The binder, a nanobody, covers a surface of helices and neighbouring loops on translation initiation factor 2 subunit beta from the TACK group.

Target sequence: MVDDYISLLERIKDNLRSEGSGRVSRLEIPSPDIVWVGNRTIIRNFRQIADVIGRDPQRMAVFMGKELATSANLDQEFRLILLGRKDRESIERVIQRYFKEYVICPVCGSPDTKLVKERKVTFLVCEACGARSPVREVK

Starting binder: EVQLVESGGGLVQAGESLRLSCAASGSIENALQAGWYRQPPGKQREGVAAIYVFDLIIYAESVKGRFAISKANAKNTVYLQMNSLRPEDTAVYYCKVVKGSKQYWGQGTQVTVSS

In silico complex, binder last:
């Protein structure tokens, strides 16, 4: 069941309301806060998404750009700016793929992991089972 | 601190169904992972099914198509619907929740599937 995602979708339509006005105060799940401005897609809460999963927003931005086949840049507030009008489903799927590939331990399924770079190889180190798994580099 | 209590285990015949429930003492709405692991007799604990953030659901290959995980945030409860049970599904089933940097485990509930 994904009742909390449905609630988040409805709250996204309310982005004209005052900031932080209680409407989703209990929903701290980092659903992408997407706005489309001209030929650009802006994820305004990209820093929050990266922080929740404990990952570097700059590395995530590179992954987003490669998977969406477009330019991806962070501004000074770590909002993600994508060239082109990318739909919500594509953005959510790419974020899910990042989480699956770079956060979830492939041995035990725990998301309690960190990335550790040793020389030229990056490892996913699982805090739950101790596994160290090499991951594909994202330049 | 989150406490997890599993229920719904028992003895069933092959081909039957069981529904496991995991009641959490606190909110699981923002959990990075809420899921089920199992430990078969004489074997290591293994993942069965989990719901992650971003609506990502992952099943072990051995249960794919037979088991269905869900959660009810309003009840702070995670469910595992287990259909078409097989003797090799016999195990202690554990609920797990990861919230922030902490992981929480239930005490386990026994599922025994006889042929």
């Amino acid at each position: 069941m994904v009742d909390d995602y449905i609630s988040l979708l409805e709250r996204i339509k309310d982005n004209l309301r005052s900031e932080g006005s209680g409407r989703v105060s209990r929903l701290e799940i980092p659903s992408p806060d997407i706005v489309w401005v001209g030929n650009r897609t802006i994820i305004r809460n990209f820093r929050q998404i990266a922080d929740v999963i404990g990952r570097d927003p700059q590395r995530m931005a590179v992954f987003m750009g490669k998977e969406l086949a477009t330019s991806a840049n962070l501004d000074q507030e770590f909002r993600l700016i994508l060239l082109g009008r990318k739909d919500r489903e594509s953005i959510e799927r790419v974020i899910q793929r990042y989480f699956k590939e770079y956060v979830i331990c492939p041995v035990c399924g725990s998301p309690d992991t960190k990335l550790v770079k040793e020389r030229k190889v990056t490892f996913l180190v699982c805090e739950a089972c101790g596994a160290r798994s090499p991951v594909r580099e994202v330049k | 601190e989150v406490q997890l209590v599993e229920s719904g285990g028992g003895l069933v015949q092959a081909g039957e169904s069981l529904r496991l429930s995991c009641a959490a003492s606190g909110s699981i709405e923002n959990a990075l992972q809420a899921g089920w692991y199992r430990q078969p007799p004489g074997k290591q604990r293994e993942g069965v099914a989990a719901i992650y953030v971003f609506d990502l659901i992952i099943y072990a290959e051995s249960v794919k198509g037979r088991f269905a995980i869900s959660k009810a945030n309003a009840k702070n409860t995670v469910y595992l619907q287990m259909n078409s049970l097989r003797p090799e599904d016999t195990a202690v089933y554990y609920c797990k929740v990861v919230k922030g940097s902490k992981q929480y485990w239930g005490q386990g509930t026994q599922v025994t599937v006889s042929s």

Structures and shifts in binding are all predictions, not measurements. Numbering runs sequentially along each chain, without an antibody scheme. Initially, the binder's CDR2 lies against the target helix bearing Q96, F99 and K100, while CDR1 reaches the target loops around I29 and P111.

## Q103H

What does histidine do in place of this CDR3 glutamine?

Predicted binding is stronger with Q103H. Glutamine only grazes target S110 and A128, whereas histidine rests against target D112 and hydrogen-bonds to it as the pose shifts. This variant becomes the working design.

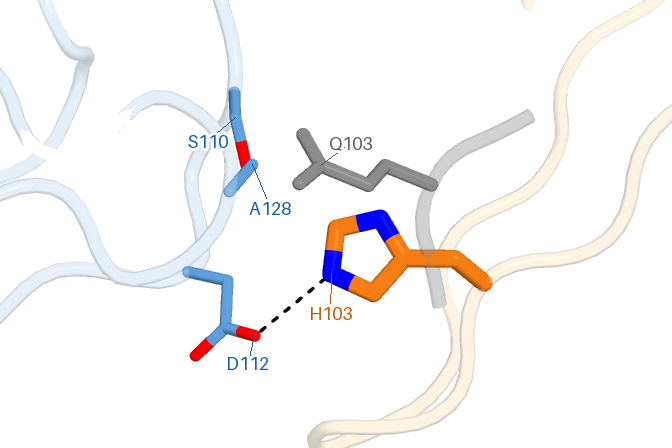
Q103H beside target S110, D112 and A128, with the old side chain gray, the new one orange and target residues blue. Throughout, dashed lines are the polar contacts of just the one model drawn; the text goes by what most predictions agree on, which may be fewer bonds.

## L56M

How does methionine compare with leucine in CDR2?

L56M is predicted to boost binding and is kept. Leucine touches target K100; the more flexible methionine also reaches Q96. The binder resettles, gaining backbone hydrogen bonds to target I29 and Q96 while its Y52 and F54 lose some packing, so the benefit may be partly indirect.

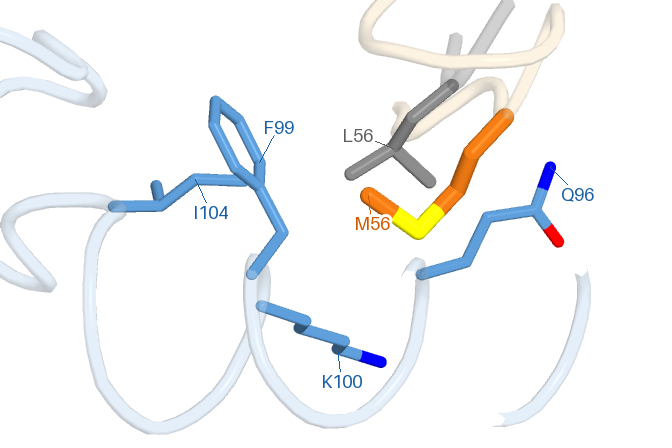
L56M with target Q96, F99, K100 and I104.

## V53S

What follows when a CDR2 valine becomes serine?

V53S is predicted to be very damaging. Valine nestles against target I29 and F99, and with serine no reliable binding arrangement emerges. A small polar group probably suits this hydrophobic patch poorly.

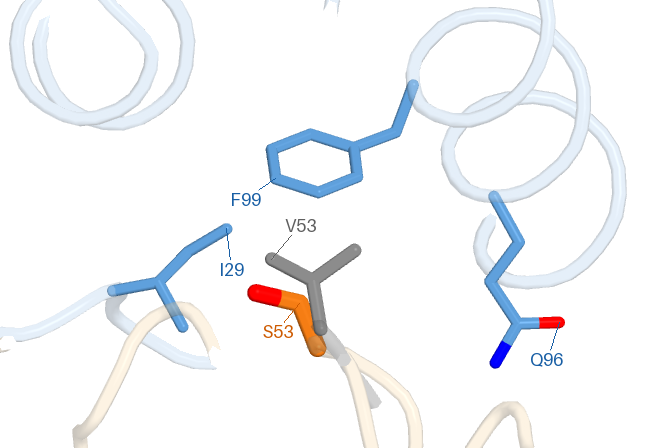
V53S overlaid on the earlier pose, with target I29, Q96 and F99.

## Y52W

How does a larger ring fare at CDR2 position 52?

Predicted binding is far weaker with Y52W. Tyrosine lies against target F99 and I104 and hydrogen-bonds to the G109 backbone. The variant cannot be placed with confidence, perhaps because tryptophan is bulkier and lacks the hydroxyl.

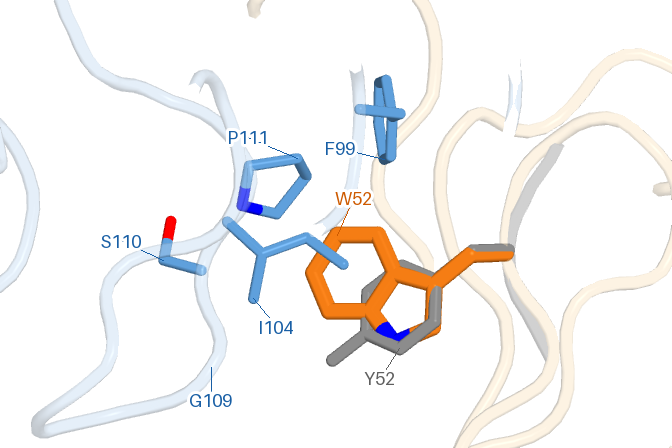
Y52W overlaid on the earlier pose, near target F99, I104 and G109.

## Y52L

What about leucine at the same position?

By the model, Y52L is much less likely to bind, and its placement is uncertain. Leucine is hydrophobic, but offers neither the ring that meets target F99 and I104 nor the hydroxyl that reaches G109.

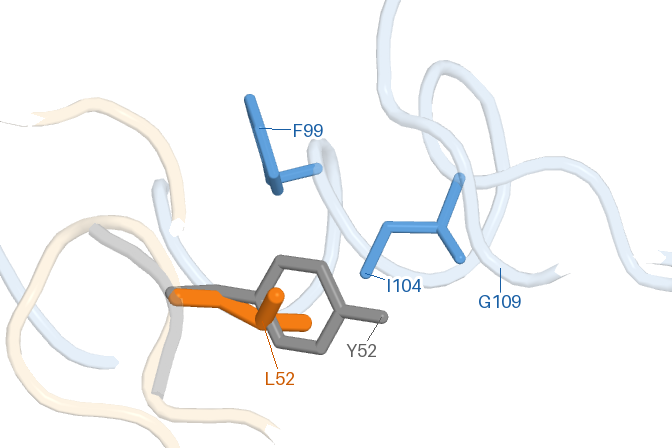
Y52L superimposed on the earlier pose, with target F99, I104 and G109.

## V53I

What does an extra carbon do at binder position 53?

V53I is predicted to be advantageous and joins the working design. Isoleucine preserves valine's contacts with target I29 and F99 and its backbone hydrogen bond to Q96. It also presses against Q96, suggesting a fuller fit.

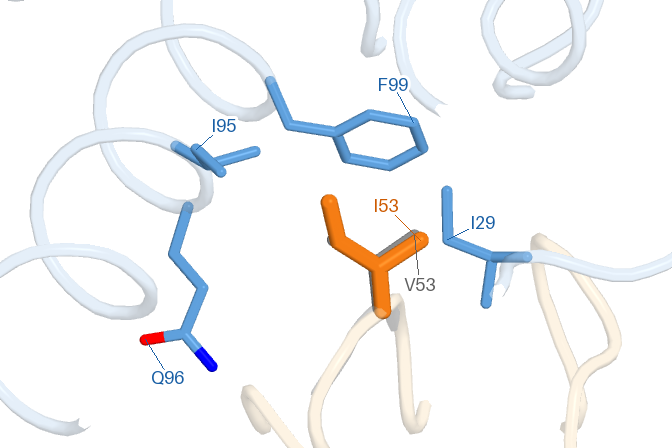
V53I among target I29, I95, Q96 and F99.

## N30P

How does CDR1 respond to a proline?

N30P is predicted to diminish binding. Like asparagine, proline touches target E28 and I29, but the backbone hydrogen bond with I29 disappears, plausibly because proline has no amide hydrogen. The pose shifts, and binder K99 loses its salt bridge to target E28.

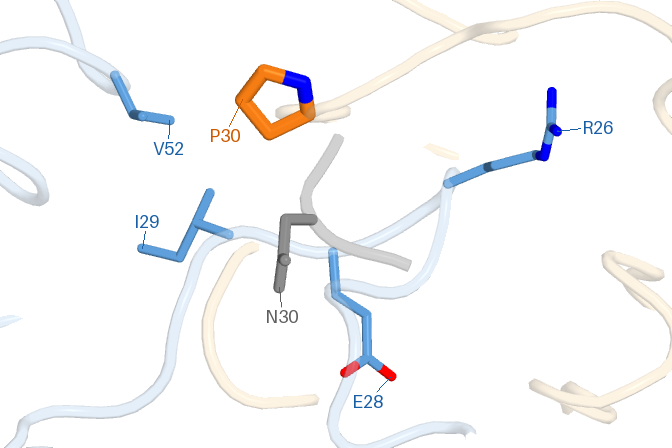
N30P near target E28 and I29, with the old binder laid onto the new pose.

## I58E

What happens when CDR2 position 58 takes a negative charge?

I58E is predicted to be tolerated, with binding about level. Glutamate keeps isoleucine's contact with target K100 and adds a salt bridge to it, while binder L32 picks up target V52. The cost of shedding water may offset the charge pairing. The working design retains isoleucine.

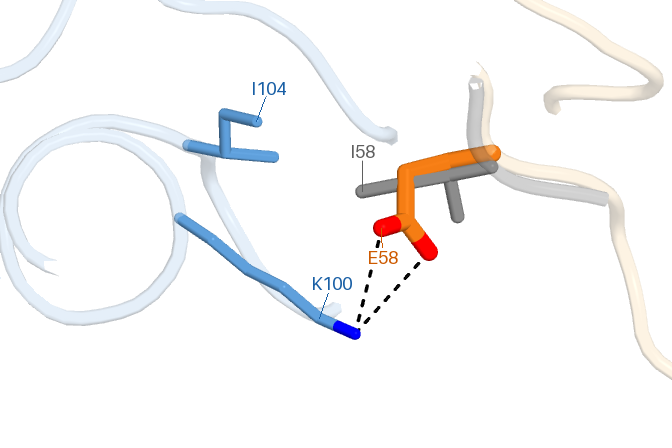
I58E beside target K100 and I104.

## Y52R

How does arginine compare with the CDR2 tyrosine?

Y52R makes predicted binding much weaker, leaving no dependable pose. A flexible, charged chain seems a poor substitute for a ring lying against hydrophobic target F99 and I104.

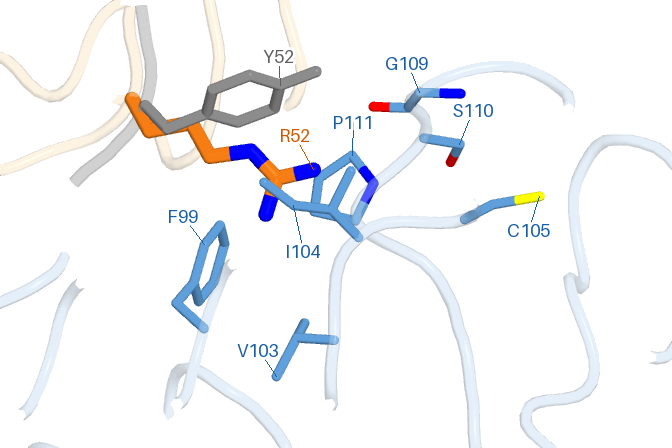
Y52R overlaid on the earlier pose, near target F99, I104, G109 and P111.

## Y52F

What if that tyrosine loses only its hydroxyl?

Predicted binding is weaker with Y52F, though less drastically than with the earlier replacements. The ring still meets target F99 and I104, but the bond to G109 is gone. Binder Q33 and Y37 also lose their hydrogen bonds to target G109 and C108, and binder L32 leaves target P111. The hydroxyl appears to help hold the binder against this whole loop.

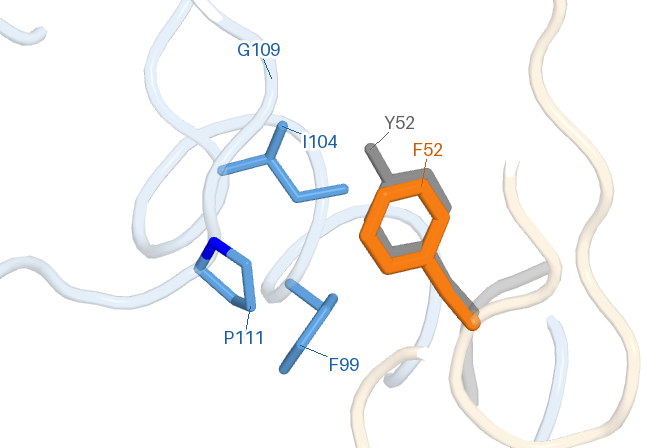
Y52F with target F99, I104, G109 and P111.

## I58F

What does an aromatic ring do at binder position 58?

I58F is predicted to diminish binding sharply. Isoleucine leans on target K100, whereas phenylalanine finds no lasting contact with the target. The rigid ring may not fit where isoleucine and glutamate both can.

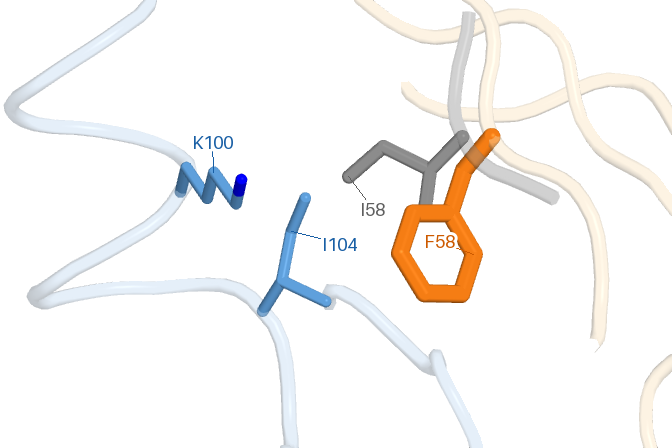
I58F beside target K100 and I104.

## M56R

How does a positive charge fare at CDR2 position 56?

The model makes M56R far less likely to bind. Methionine lies along target Q96 and K100, but the arginine variant has no convincing placement. Repulsion from target K100 is one possible cause.

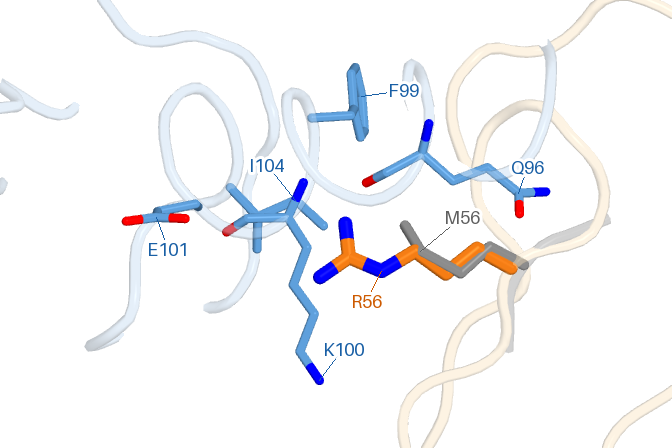
M56R superimposed on the earlier pose, near target Q96, K100 and E101.

## L32Y

What comes of replacing the CDR1 leucine with tyrosine?

L32Y is predicted to be highly damaging. Leucine spans target F99 and P111. Tyrosine keeps P111 but trades F99 for target E28 and V52, hydrogen-bonding to the V52 backbone. Losing F99 may matter, though the contacts alone do not explain so large a drop.

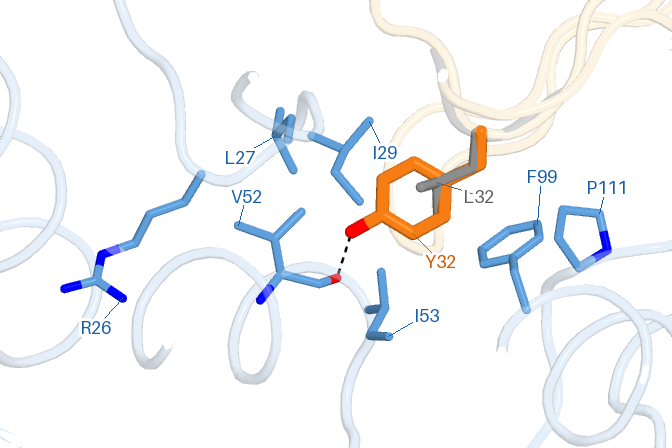
L32Y with target V52, F99 and P111.

## I53Y

How does tyrosine fare at binder position 53?

Predicted binding falls steeply with I53Y, and no trustworthy pose remains. The space among target I29, Q96 and F99 accommodates valine or isoleucine but is probably too tight for tyrosine.

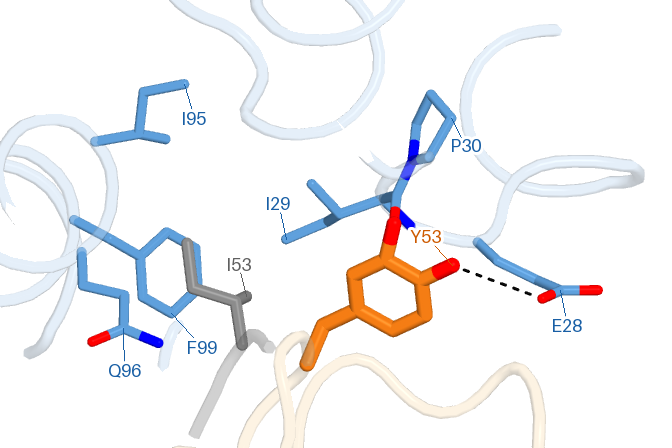
I53Y overlaid on the earlier pose, with target I29, Q96 and F99.

## F54Y

What does adding a hydroxyl to the CDR2 phenylalanine do?

F54Y leaves predicted binding essentially unchanged. Either residue sits among target I29, P32, E92, I95 and Q96, with its backbone bonded to Q96. Tyrosine adds a hydrogen bond to the target P30 backbone, which may merely replace one with water. Phenylalanine stays.

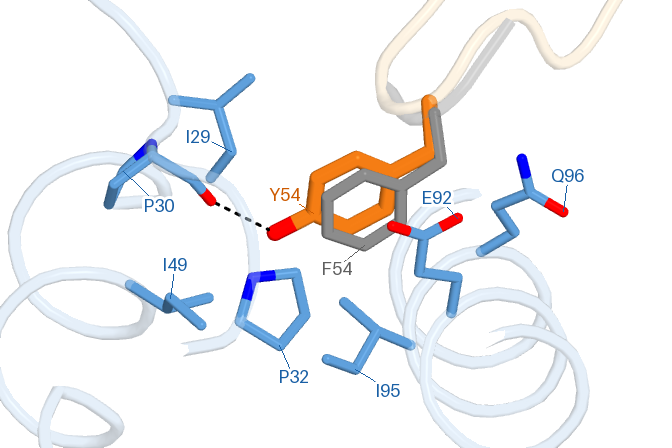
F54Y among target I29, P30, P32, E92, I95 and Q96.

## What the target favors

The best design combines Q103H, L56M and V53I. Its predicted binding is far stronger than that of the starting binder, and its interface is modelled with confidence.

Final binder: EVQLVESGGGLVQAGESLRLSCAASGSIENALQAGWYRQPPGKQREGVAAIYIFDMIIYAESVKGRFAISKANAKNTVYLQMNSLRPEDTAVYYCKVVKGSKHYWGQGTQVTVSS

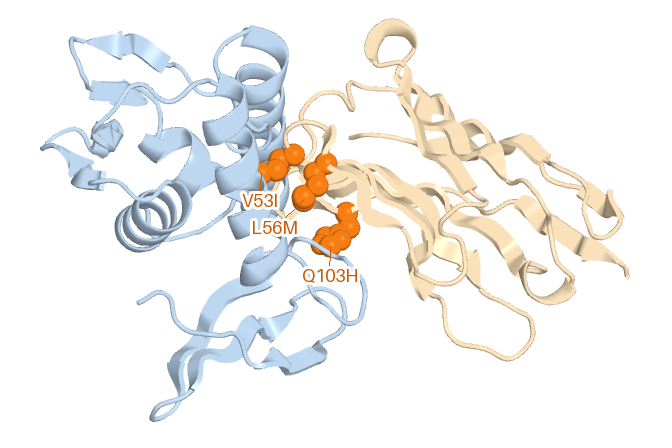
The final complex, with the target pale blue, the binder pale orange and side chains that differ from the start as orange spheres.

The predictions favor a closely fitted, largely hydrophobic CDR2. Binder position 52 is best as tyrosine, with its ring on target F99 and I104 and its hydroxyl at the G109 backbone. Binder position 53 prefers isoleucine, 54 accepts phenylalanine or tyrosine, 56 favors methionine, and 58 takes isoleucine or glutamate beside target K100.

Around this core, the model favors binder L32 against target F99 and P111, a backbone at binder position 30 that can bond to target I29, and binder H103 facing target D112. It argues against larger rings at binder positions 32, 52, 53 and 58, leucine at 52, arginine at 52 or 56, serine at 53 and proline at 30. An added hydrogen bond or salt bridge does not by itself ensure stronger predicted binding.